The starting design was a nanobody that sat against a largely helical face of an anti-sigma factor antagonist from Acidobacteriota, using all three CDRs and some framework. Its structures, and every effect on binding described here, were computed rather than measured.

The target sequence: MPPARGADSPFPRGSSISRGSDGAMEISLRQANGVHIVDVRGRLVIGASSDQLHQALTKLAESGARKIVLNLNDVAQIDSSGISAVVRHSISLGREGGVLRLVCGPGRVRDALTVTRLVEAIPTFETEAAALTGLA

The starting nanobody, numbered sequentially like the target: QLQLVESGGGLVQPGGSLRLSCEASGFTISNLINYWYRQAPGKQRELVAFIVGEGFTYYADSVKGRFTISRDNAKNTVYLQMNSLRPEDTAIYYCVTADLRYSDVEFYWGKGTPVTVSS

In CDR1, I33 and Y35 met target T116, while framework Y37 and L47 met target R117. CDR2 spread F50, V52, F56 and Y58 over a patch including target V87, I91, L118 and A121, and its E54 paired with target R88. In CDR3, L100 lay beside target S80 and I83, and V105 and F107 covered target V115.

The first variant carried F56→I in CDR2, and predicted affinity was about maintained. Phenylalanine had rested on target V87, I91 and A121, whereas isoleucine touched V87 and R88, and binder Y37 lost its hydrogen bond to target R117. An aromatic ring seemed dispensable here, but the starting design remained the running best.

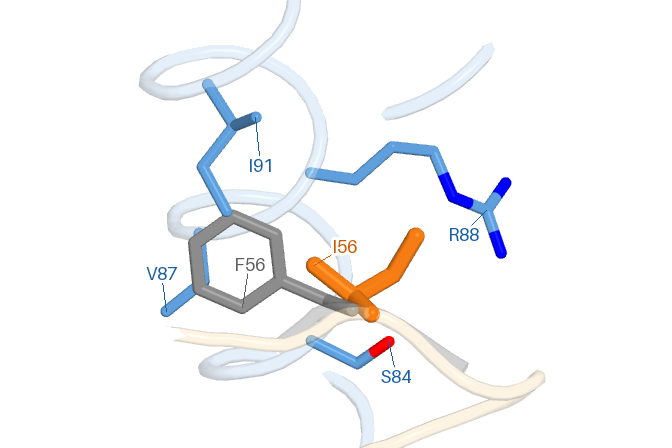
F56→I near target V87, R88 and I91, with the old binder laid onto the new pose, the old side chain gray, the new one orange and target residues blue. In every panel, a dashed line is a polar contact in that particular model; only those that persist from model to model count as bonds in the text.

The binder with A98→W in CDR3 was predicted to underperform the running best by a wide margin. Alanine had only grazed target T116, and with tryptophan the nanobody could not be placed reliably. There was probably too little room for so large a ring.

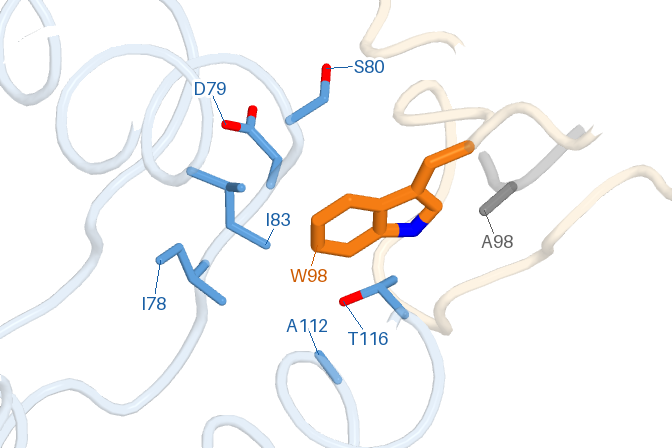
A98→W with target I78, S80, I83 and T116.

By the model's reckoning, the variant with Y35→G in CDR1 and F50→L in CDR2 was a far weaker binder than the running best. Y35 had lain against target T116 and hydrogen-bonded to its backbone, and F50 had covered target R117 and L118. No dependable complex emerged, and losing either ring could have been responsible.

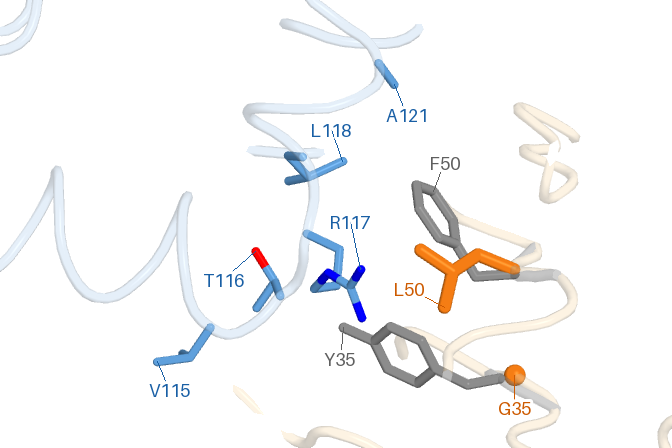
Y35→G and F50→L, overlaid on the earlier pose, near target T116, R117 and L118.

Grafting Y35→T and F56→Y onto the running best greatly loosened its predicted grip, leaving no trustworthy binding position. Threonine was probably too short to reach the backbone of target T116 as tyrosine had. But the new hydroxyl at binder position 56 might also have suited the nonpolar target V87, I91 and A121 poorly.

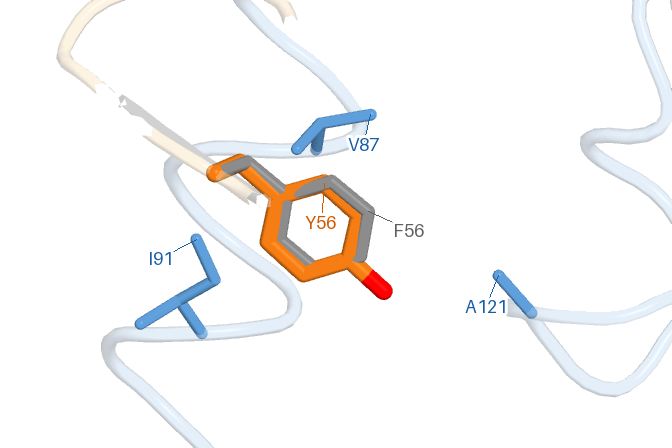
F56→Y, overlaid on the earlier pose, near target V87, I91 and A121.

Next came Y58→A in CDR2 with S103→G and F107→I in CDR3, and computed affinity worsened sharply. Y58 had leaned on target E120 and A121, F107 had touched target V115, and S103 had skimmed target Q77 and R108. The variant's placement was uncertain, perhaps because removing two rings cost contact surface while glycine made the loop floppier.

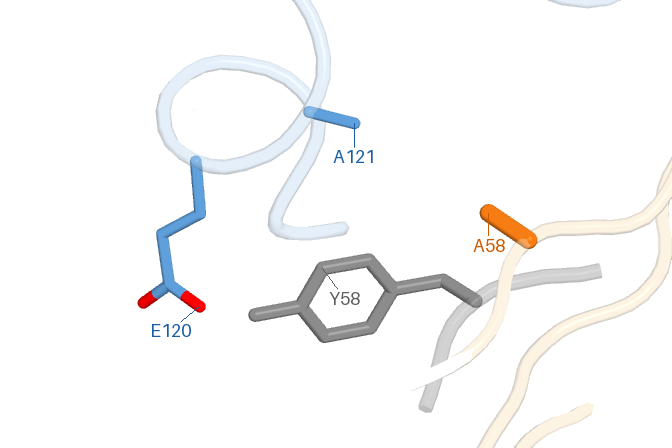
Y58→A beside target E120 and A121.

The binder with N31→G in CDR1 and Y102→N in CDR3 was predicted to outbind the running best by a large margin. Position 31 kept its backbone hydrogen bond to target S80. Where tyrosine had brushed target Q77, asparagine settled against it and made a backbone hydrogen bond to target R108. Binder L100 left target T116 but gained contact with I78 and backbone hydrogen bonds to S80. CDR3 apparently fitted the target's loop more closely, though neither substitution could be credited alone. Both were carried forward.

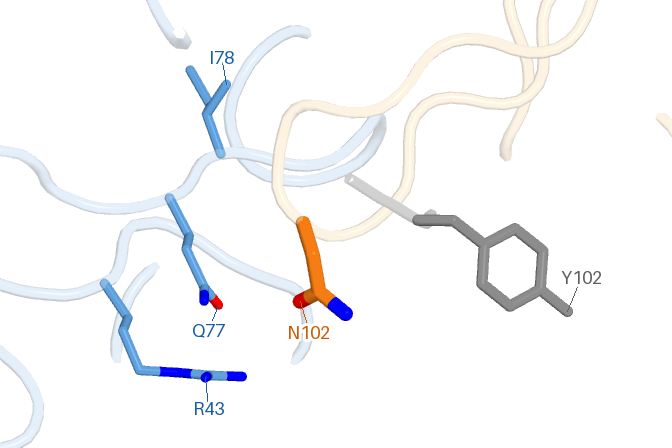
Y102→N near target R43, Q77 and I78, with the old binder laid onto the new pose.

The model rated the variant with V52→T in CDR2 and N102→G and S103→D in CDR3 a far weaker binder than this new running best, and found no convincing pose. V52 had touched target S84 and V87, and N102 had held target Q77 and R108. S103 had by then been hydrogen-bonding to the backbone of target I78 through both backbone and side chain. Aspartate lacks serine's hydroxyl, which offered one explanation, alongside added polarity at 52 and flexibility at 102.

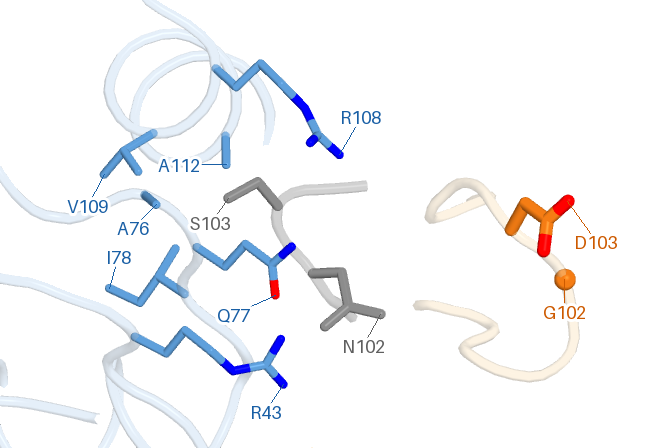
N102→G and S103→D, overlaid on the earlier pose, near target Q77, I78 and R108.

Putting L100→I into CDR3 of the running best improved its modelled grip. Isoleucine kept the contacts with target I78, D79 and I83 and the backbone hydrogen bonds to S80, while trading target A112 for T116. Binder D99 also gained a hydrogen bond to target S80. Since the two side chains are isomers, the benefit probably came from shape, with isoleucine branching nearer the backbone. This became the running best.

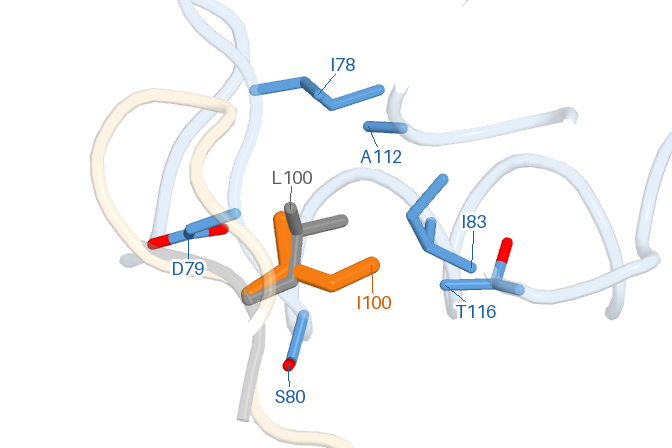
L100→I among target I78, S80, I83, A112 and T116.

With F107→L in CDR3, predicted affinity worsened. Leucine still touched target V115, but other contacts shifted: binder I33 exchanged target T116 for I83, F50 exchanged target R117 for V87, and F56 lost target V87. The larger ring may have helped set how the whole nanobody sat.

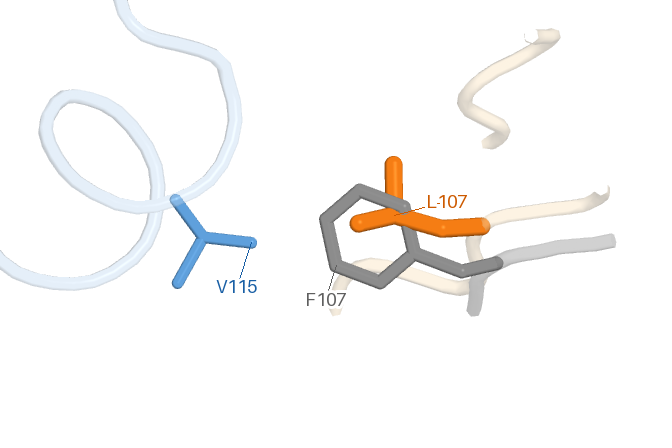
F107→L beside target V115.

The binder with G31→S, F50→E and F107→W, one in each CDR, was expected to fall far short of the running best. Serine remained peripheral, and tryptophan reached target T116 as well as V115. Glutamate, however, gave up phenylalanine's close contact with target R117 and L118, and the links from binder Y37 to target R117 and binder E54 to target R88 vanished. A charge beside the nonpolar L118 was a plausible cause, though not an isolated one.

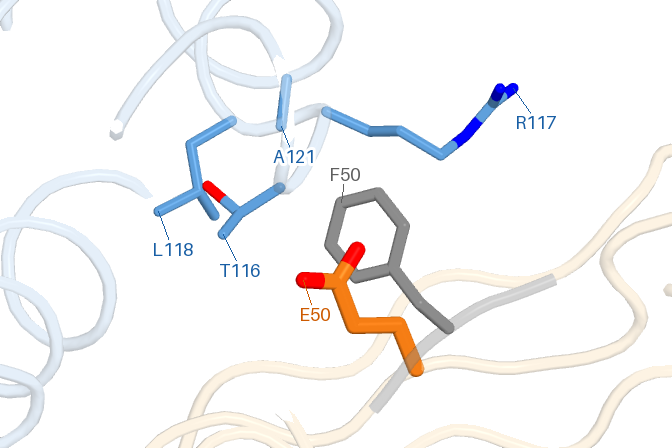
F50→E near target T116, R117, L118 and A121.

By the model's reckoning, the variant with R101→S and V105→I in CDR3 was a much weaker binder. Arginine had lightly touched target I78 and D79, and serine made no lasting contact. At 105, isoleucine kept target A112 and V115 but lost T116. Binder I100 also lost target I78 and T116, and D99 its bond to target S80, suggesting that the substitutions unsettled their neighbours in the loop.

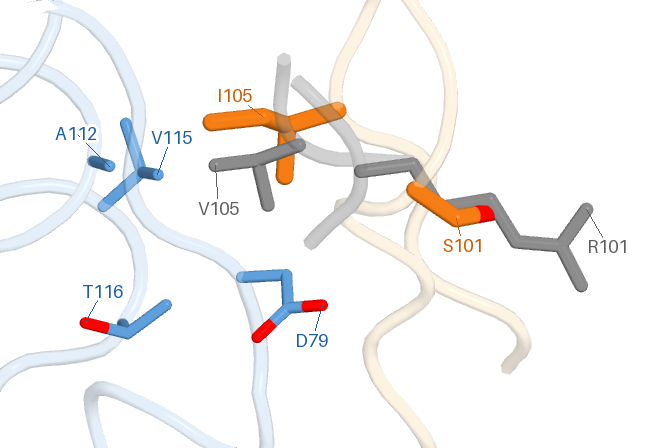
R101→S and V105→I with target D79, A112, V115 and T116.

Grafting F50→R alone onto the running best loosened its predicted grip. Arginine hydrogen-bonded to the backbone of target R117 but did not reproduce the ring's packing against R117 and L118. Binder Y37, E54 and Y58 lost contacts with target R117, R88 and E120, respectively. Even with N102 regaining its bond to target R108, new hydrogen bonds apparently could not replace the lost nonpolar surface.

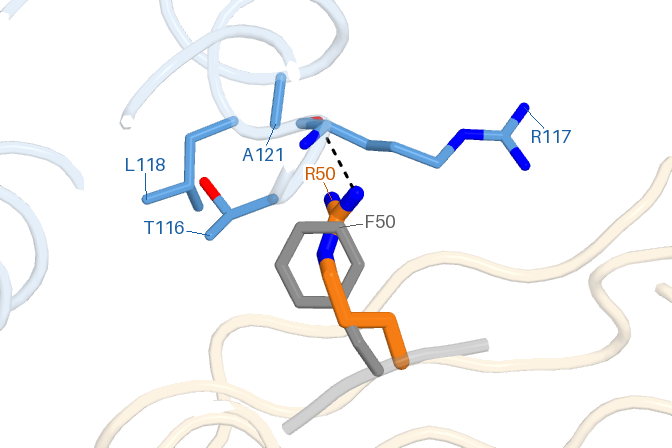
F50→R near target T116, R117, L118 and A121.

Then came A98→H and S103→L in CDR3, and computed affinity fell steeply, with no reliable placement on the target. Alanine had just reached target S80, while serine had bonded to the backbone of target I78 and rested on R108. Both substitutions added bulk, and leucine removed a hydroxyl, so crowding or a lost hydrogen bond could have accounted for the result.

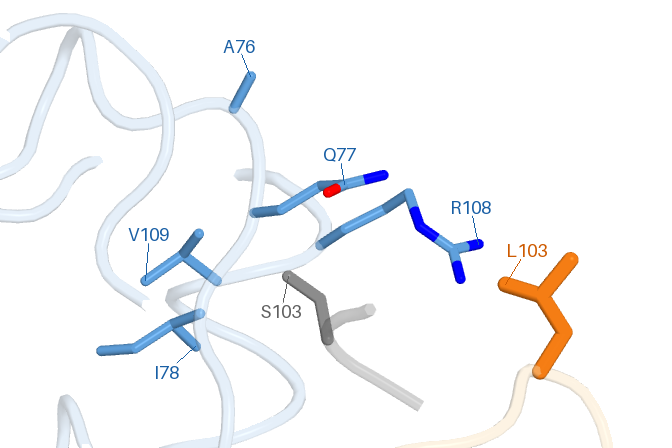
S103→L, overlaid on the earlier pose, near target Q77, I78 and R108.

The binder with G55→D and F56→L in CDR2 and D104→R in CDR3 was predicted to outbind the running best. Glycine had made no consistent contact, but aspartate formed a salt bridge with target R95, and binder E54 switched from target R88 to join it. Leucine kept target V87, I91 and A121 and added I122, while binder N102 gained a hydrogen bond to target Q77. Together these gains seemed to outweigh the losses, which included the salt bridge from D104 to target R108 and the bond from Y37 to target R117. All three substitutions were carried forward.

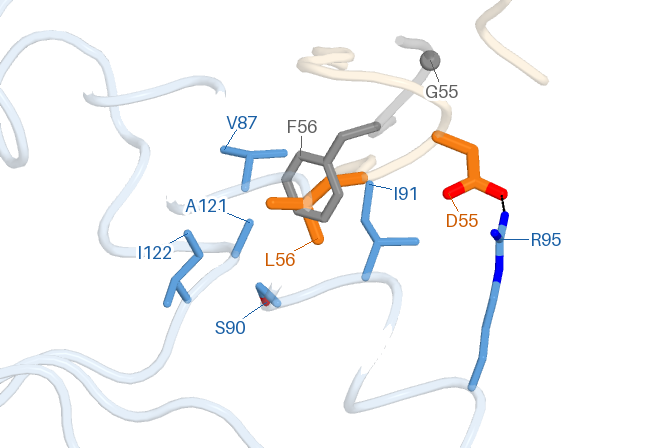
G55→D and F56→L with target V87, I91, R95, A121 and I122.

The model judged the D55→R variant a weaker binder than that running best. The salt bridge with target R95 disappeared, and arginine merely brushed target I91. Because this substitution stood alone, it supported the inference that an acid suited position 55, opposite a positive charge.

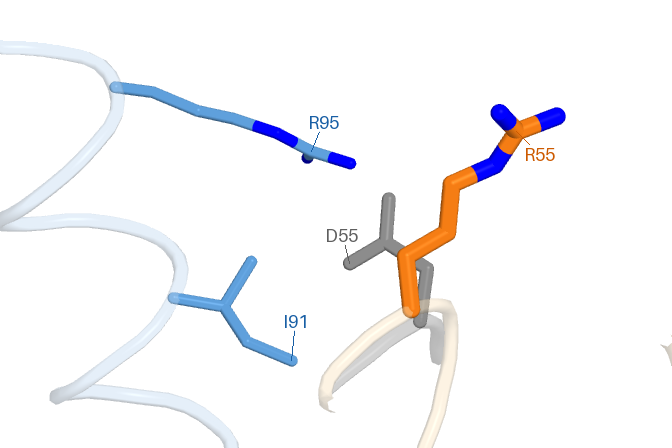
D55→R near target I91 and R95.

Grafting L56→D onto the running best, along with the reversions G31→N and I100→L, greatly loosened its computed grip. Position 31 stayed marginal, and L100 kept the backbone bonds to target S80. Aspartate abandoned target V87, I91, A121 and I122 for a salt bridge with R88, and binder E54 lost target R95. Uncovering that hydrophobic patch probably hurt, although undoing the earlier gain at 100 may have contributed.

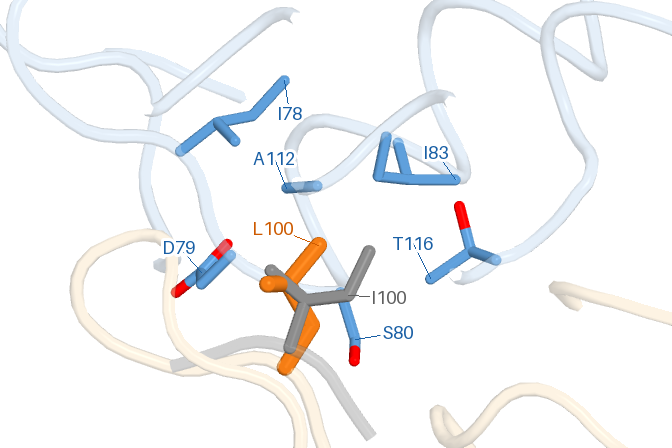
I100→L among target I78, D79, S80, I83 and A112.

With V52→D in CDR2, predicted affinity dropped sharply. Valine had nestled against target V87 and L118, whereas aspartate kept only V87. Binder E54 and D55 both lost their salt bridges to target R95, with E54 returning to target R88. A carboxylate was probably costly to bury here, and appeared to disturb the adjoining loop.

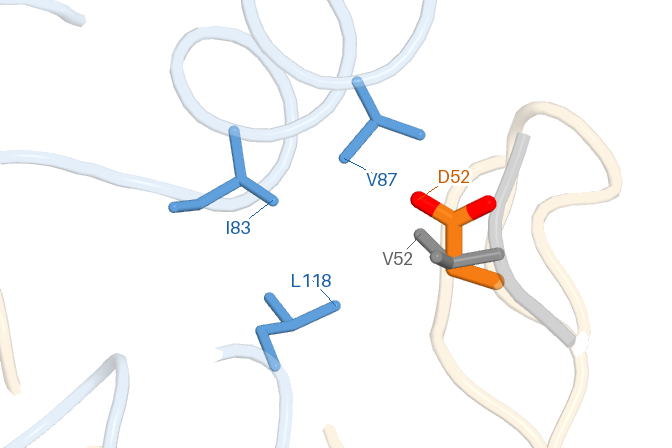
V52→D near target I83, V87 and L118.

The best design overall carried N31→G, G55→D, F56→L, L100→I, Y102→N and D104→R. It was predicted to bind far better than the start, with a confidently modelled interface.

Its sequence: QLQLVESGGGLVQPGGSLRLSCEASGFTISGLINYWYRQAPGKQRELVAFIVGEDLTYYADSVKGRFTISRDNAKNTVYLQMNSLRPEDTAIYYCVTADIRNSRVEFYWGKGTPVTVSS

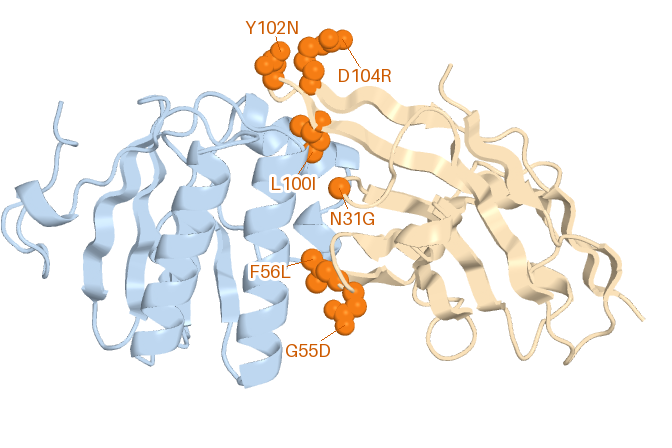
The final complex, with the target pale blue, the binder pale orange and side chains that differ from the start as orange spheres.

The predictions favored a binder that covered target V87, I91, L118 and A121 with nonpolar side chains: phenylalanine at 50, valine at 52 and a hydrophobic residue such as leucine at 56. Acids suited binder positions 54 and 55, facing target R95. In CDR3, they favored isoleucine at 100 and compact polar residues at 99, 102 and 103, hydrogen-bonding along target Q77 to S80. Binder I33, Y35 and V105 carried the contact around target T116.

They argued against charge at binder positions 50 and 52, arginine at 55, bulk at 98 and trading the ring at 107 for leucine. Less certainly, since those substitutions came in groups, they also disfavored an acid at 56, shrinking Y35 or Y58, and replacing the small, hydrogen-bonding S103.